The target is an ankyrin repeat domain-containing protein from Hyphomicrobiales, possibly a single domain of it. Its site is mostly helical, with nonpolar side chains bordered by basic and polar ones.

Target sequence: MSDETEARRTPLPPAFIEAVRTGNVGAVKRMIADGYRDFDHPEPETGLSAVHYAAARNAVAILKLMIAAGPCDFTRKDRQGRTPATLAVEVADNPVLGRYLYDQQYRQNPHAQPAGDAASITRKDRRAR

Starting 71-residue minibinder: SLEILKKKVVERILKELPTEKERRKNRKKLKRIFDEFIKEEEKEGKLEKLTLDEAVYGVFRLWMESDDDDQ

Computed backbone of the complex, before any changes:
Amino acid sequence: MSDETEARRTPLPPAFIEAVRTGNVGAVKRMIADGYRDFDHPEPETGLSAVHYAAARNAVAILKLMIAAGPCDFTRKDRQGRTPATLAVEVADNPVLGRYLYDQQYRQNPHAQPAGDAASITRKDRRAR
Amino acid sequence: SLEILKKKVVERILKELPTEKERRKNRKKLKRIFDEFIKEEEKEGKLEKLTLDEAVYGVFRLWMESDDDDQ
């Protein structure tokens, strides 16, 4: 109850997602400064979160802001089964960002990878696990 | 040489940015992050085995996790 007075109109998820979807870095900064942290909130119809939209738009500045404020769930799939890493590669055409987001996804949930050697598959060619 | 690698790494990362504005904004910062990355690789004894692809990724990762306030 009293925590809402310090937030004083904490931005709502649709407004934050809209700022991310439109690439509005200034609005994203302001909403984070106002206490917004629900970066993984999915839109009901698509399953896309602010993190998905930032990846799809190649919005690296916005991603950096959300990661710094954190946390961000890089394992979350939209309704089409796409993660932020998938969107960075397939929609944003940024394979370096895609690799980064995939590594974050793996660090957050290595068990969600195919069973067995998922960790050794993502490591360089060391032979030893 | 390291100066050739630095130019290649920085330009490769800048090409991934969507606009020229983003590229101009970040060029100096990426050069500094490259220098820090190389210092760490040298301390770890990894410099001789460093490939372009690993340098690009290493610098990109550090940049993603860096402060936005860098002027």

Every structure and effect described here is computed rather than measured. The binder's third helix lays V56, Y57, F60, W63 and M64 across a target surface formed by V60, K64, V96, L97, R99 and Y100. Binder E54 and D68 form salt bridges with target R99 and K64, respectively, while binder E16, in the first helix, meets the target's loop residues N58 and N94. Each round alters the parent, meaning the best design so far, and changes always refer to binder residues.

Modelling Y57W suggests much poorer binding to the target. The tyrosine packs against target R99 and Y100 and hydrogen-bonds to D103. Tryptophan touches all three but loses the hydrogen bond, and the salt bridges from binder E54 and D68 disappear. The larger ring may keep the helix from seating properly.

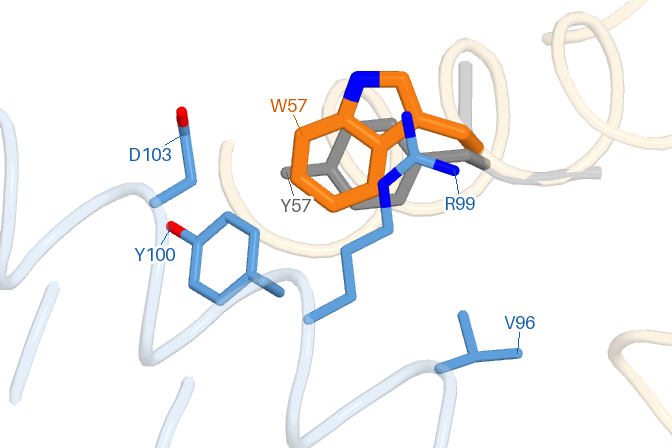
Y57W beside target V96, R99, Y100 and D103, with the old side chain gray, the new one orange and target residues blue. The close-ups each come from a single predicted structure, whose polar contacts are dashed; the text goes by what most predictions agree on, which may be fewer bonds.

For E54L, predicted binding deteriorates sharply. Leucine cannot replace the glutamate's charge pairing with target R99, which is one possible cause. The variant has no reliable pose, however, so its contacts cannot be read.

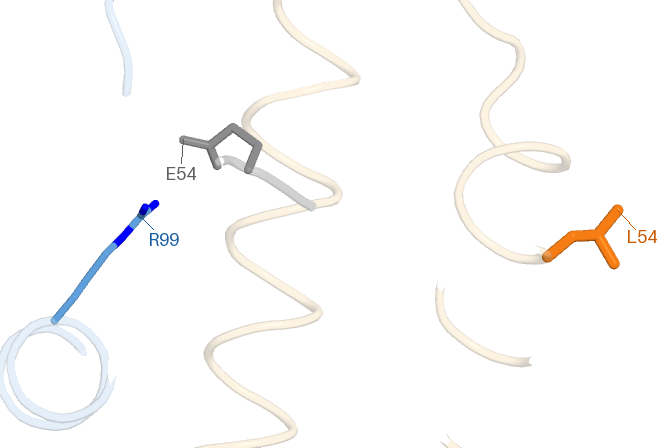
E54L near target R99, with the variant laid onto the parent's pose.

Variant E22R/F60D is predicted to be strongly affinity-lowering. In the parent, E22 of the second helix only grazes target A61, whereas F60 packs against V96, L97 and Y100. Placing a carboxylate on that nonpolar patch is the likelier problem, but the pose is uncertain and the two changes cannot be separated.

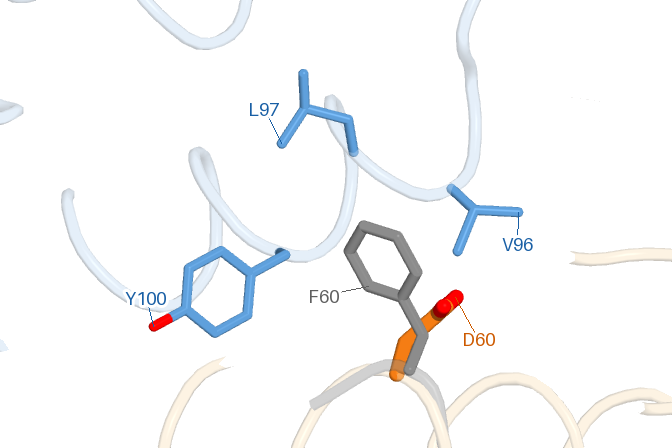
F60D against target V96, L97 and Y100, with the variant laid onto the parent's pose.

L17A in the binder leaves predicted binding about as it is. This loop leucine just brushes target V60, and alanine makes no lasting contact. So light a touch apparently contributes little.

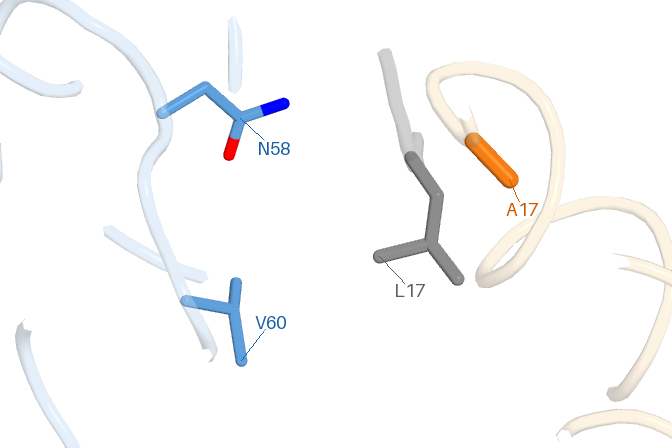
L17A near target N58 and V60.

With P18Y, computed binding is flat against the parent. The loop proline skims target N58, and tyrosine finds no stable partner. Binder R61 moves away from target R107, and the bridge from binder D68 to target K64 is lost, suggesting that this bridge is dispensable.

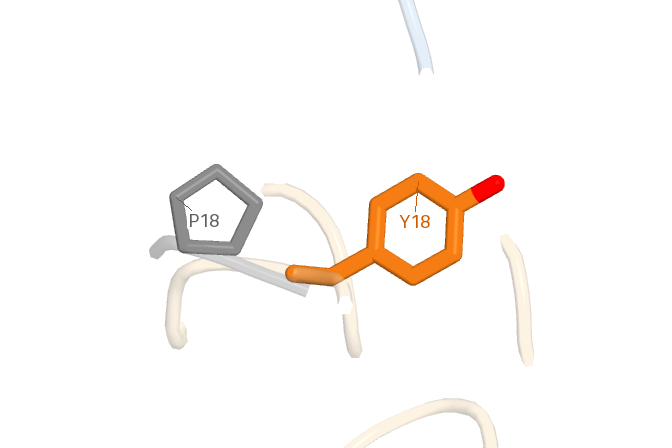
P18Y, with the parent laid onto the new pose and no target residue near enough to draw.

Modelling E16Y suggests better binding, and this variant becomes the parent. The backbone hydrogen bond to target N58 and the packing on N94 persist, while the ring extends to P95 and V96. The gain could come from that added surface or from removing a negative charge near target D93.

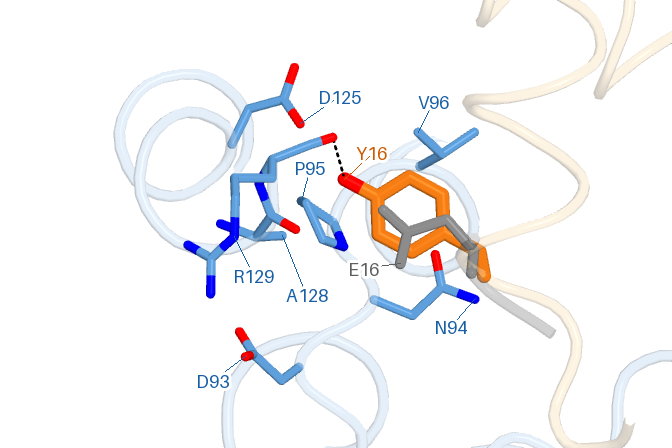
E16Y beside target D93, N94, P95 and V96.

For E54L/E65A, predicted binding falls steeply. In the parent, these third-helix glutamates pair with target R99 and R107, respectively, and neither replacement holds a contact. E54L was already damaging alone, so the result says little about E65A.

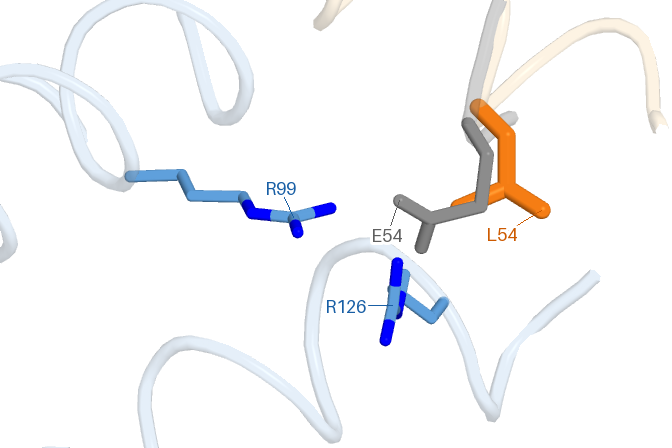
E54L near target R99 and R126.

Variant K43R is predicted to be affinity-preserving. Neither lysine nor arginine at this second-helix position engages the target consistently, and the charge stays the same.

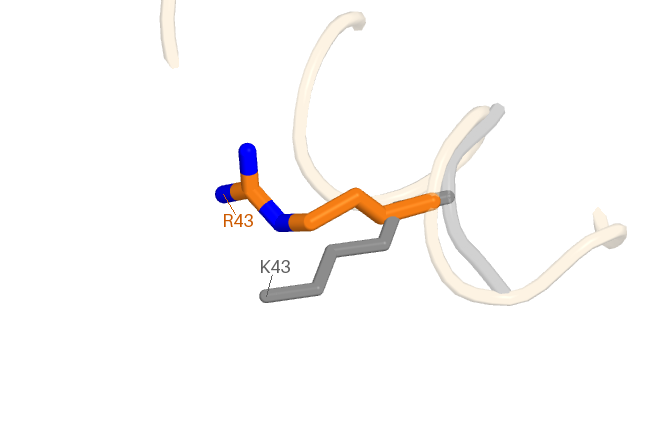
K43R, with no target residue near enough to draw.

Y57W/R61K in the binder greatly weakens predicted binding. Tryptophan reaches target V96 as well as R99, Y100 and D103, but again lacks the hydrogen bond, and the bridge from binder E54 is again lost. Lysine only grazes target Y100, against which the arginine packed. The earlier result with Y57W alone makes tryptophan the main suspect, despite its wider contact.

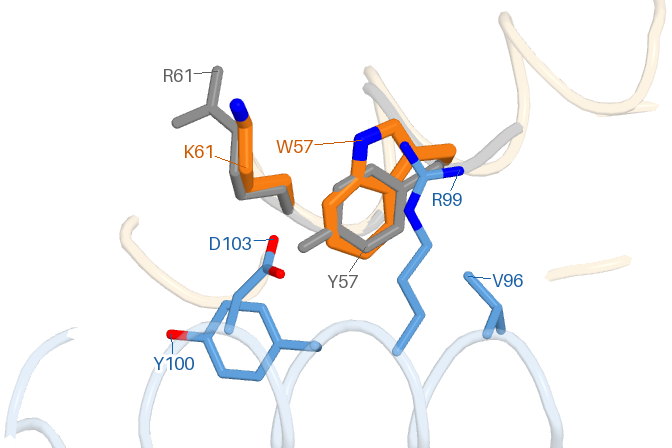
Y57W/R61K beside target V96, R99, Y100 and D103.

With Q71E, computed binding is level with the parent's. The binder's C-terminal residue has no settled target contact in either form. Binder F60 loses a contact with target V60, at no evident cost.

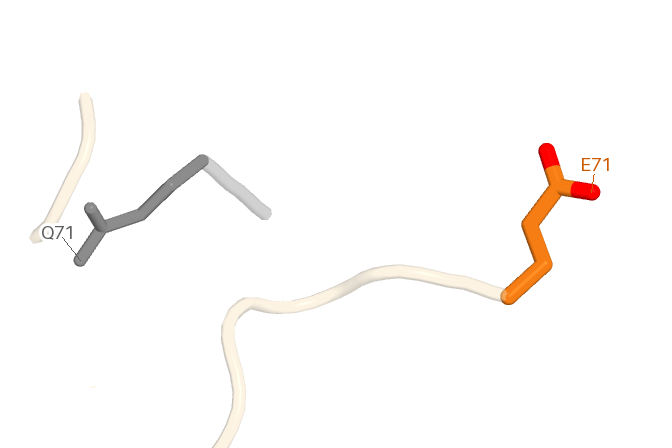
Q71E, with the parent laid onto the new pose and no target residue near enough to draw.

Modelling Y57N suggests better binding, and the change is carried forward. Asparagine still packs on target R99 but gives up Y100 and the hydrogen bond to D103. Binder E54 loses its bridge to R99, and binder F60 its contact with target V60.

Contacts alone do not explain this gain. Taken with the tryptophan results, it suggests that position 57 is crowded and suits a smaller residue. It also shows that a design can do well without the D103 bond or the E54 bridge, so the cost of E54L may involve more than a broken ion pair.

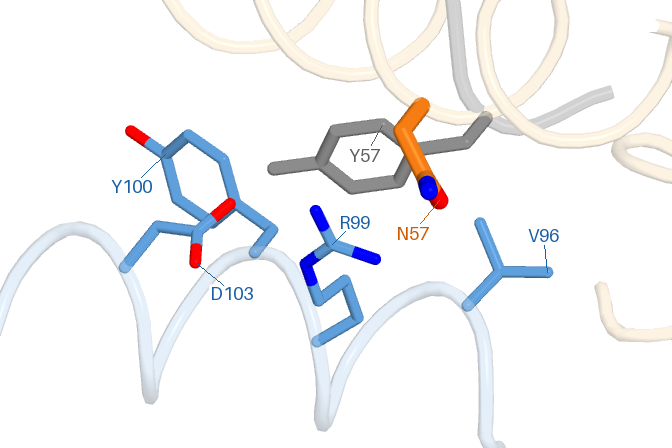
Y57N beside target V96, R99, Y100 and D103.

For N57A/W63F, predicted binding improves, giving a new parent. Alanine keeps the packing on target R99. Phenylalanine retains both the packing and the backbone hydrogen bond with target K64, but lets go of V60. Two smaller side chains may let the helix settle more comfortably, though neither change can be credited alone.

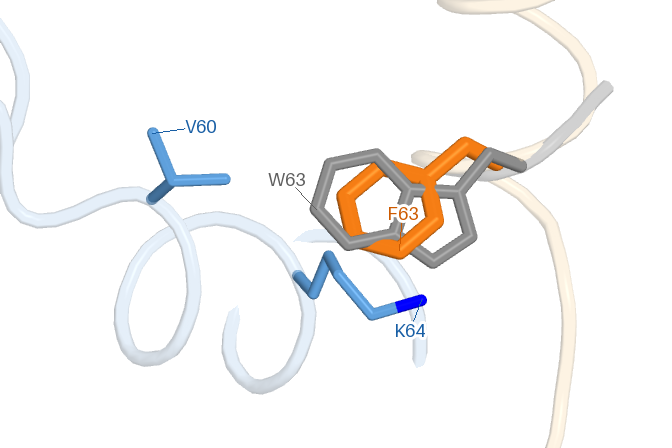
W63F near target V60 and K64, with the parent laid onto the new pose.

Variant Y16N is predicted to be affinity-preserving, and tyrosine stays. Asparagine keeps the parent's backbone hydrogen bonds to target N58 and N94 and its packing on N94, while losing P95 and V96. The ring therefore seems unnecessary here, and the earlier gain may owe more to removing the glutamate.

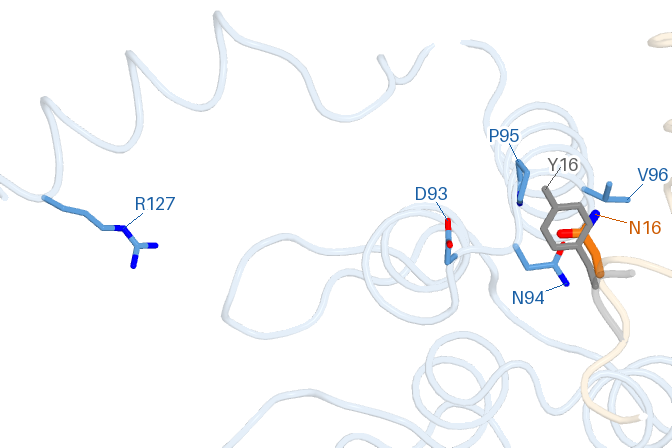
Y16N beside target D93, N94, P95 and V96.

R61H in the binder leaves predicted binding essentially unchanged. Histidine still packs on target Y100 and removes a close approach of like charges with R107. That repulsion may be minor, or its relief may be offset elsewhere.

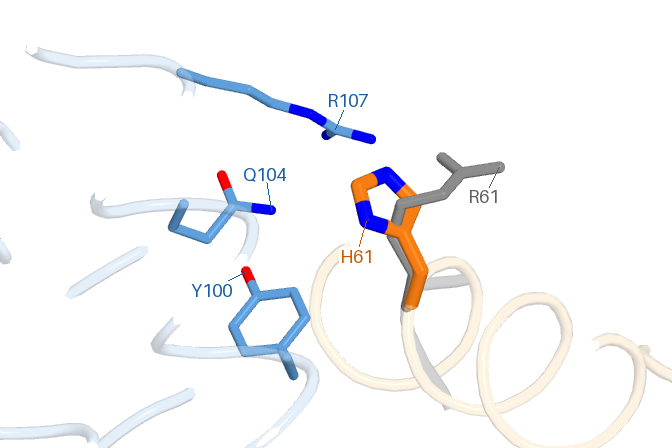
R61H near target Y100, Q104 and R107.

With Y16W/F60Y, computed binding is far below the parent's. Tryptophan keeps the same contacts with target N58 and N94 through V96, and the new tyrosine packs on V96, L97 and Y100 as phenylalanine did. The contacts thus offer no explanation. A hydroxyl may be costly to bury on the nonpolar patch, or the indole may fit poorly, and this pair cannot distinguish the two.

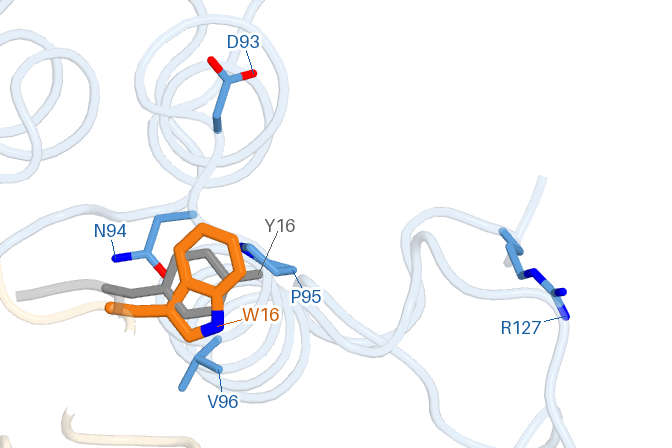
Y16W beside target D93, N94, P95 and V96.

Modelling K29W suggests unchanged binding. The second-helix lysine lies close to target K64, and tryptophan removes that like-charge pairing but makes only glancing contact. As at position 61, relieving an apparent repulsion brings no clear gain.

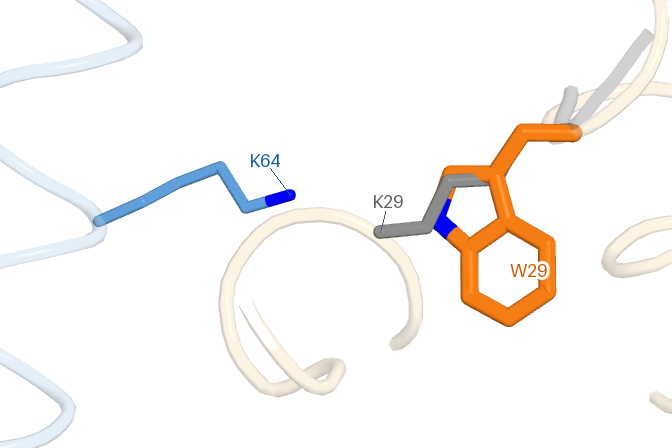
K29W near target K64.

The best design overall comes from the N57A/W63F round and carries E16Y/Y57A/W63F relative to the start. Its predicted binding is far better than the starting design's, and its interface is modelled with confidence.

Final sequence: SLEILKKKVVERILKYLPTEKERRKNRKKLKRIFDEFIKEEEKEGKLEKLTLDEAVAGVFRLFMESDDDDQ

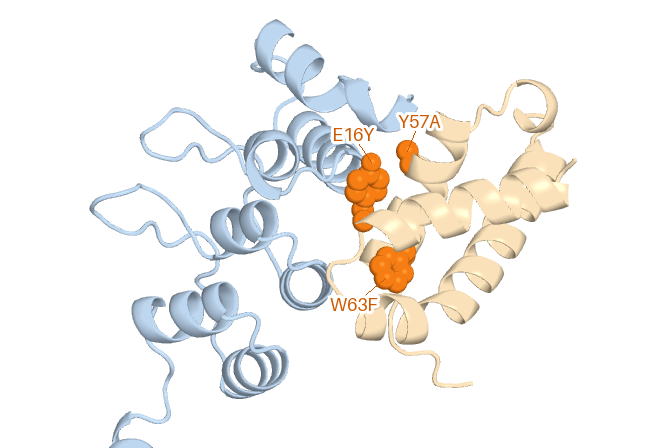
The final complex, with the target pale blue, the binder pale orange and side chains that differ from the start as orange spheres.

The predictions favor a binder whose third helix presents a compact, largely nonpolar face. F60 covers target V96, L97 and Y100, flanked by V56 on target V96 and M64 on target V60, L63, K64 and Y100, although those two flanking residues were never varied. Position 57, against target R99, favors a small side chain such as asparagine or alanine. Phenylalanine suits position 63 beside target K64, at least together with A57. Position 16 anchors to the target's N58 and N94 through its backbone and does well with neutral tyrosine or asparagine, while position 61 accepts arginine or histidine against target Y100.

The predictions argue against tryptophan at 57 and leucine at 54. They also caution against aspartate or tyrosine at 60 and tryptophan at 16, though each was seen only alongside another change. The substitutions tried at peripheral positions 17, 18, 29, 43 and 71 make little difference. On this target, predicted binding appears to depend more on the fit of the central helix than on the number of contacts it makes.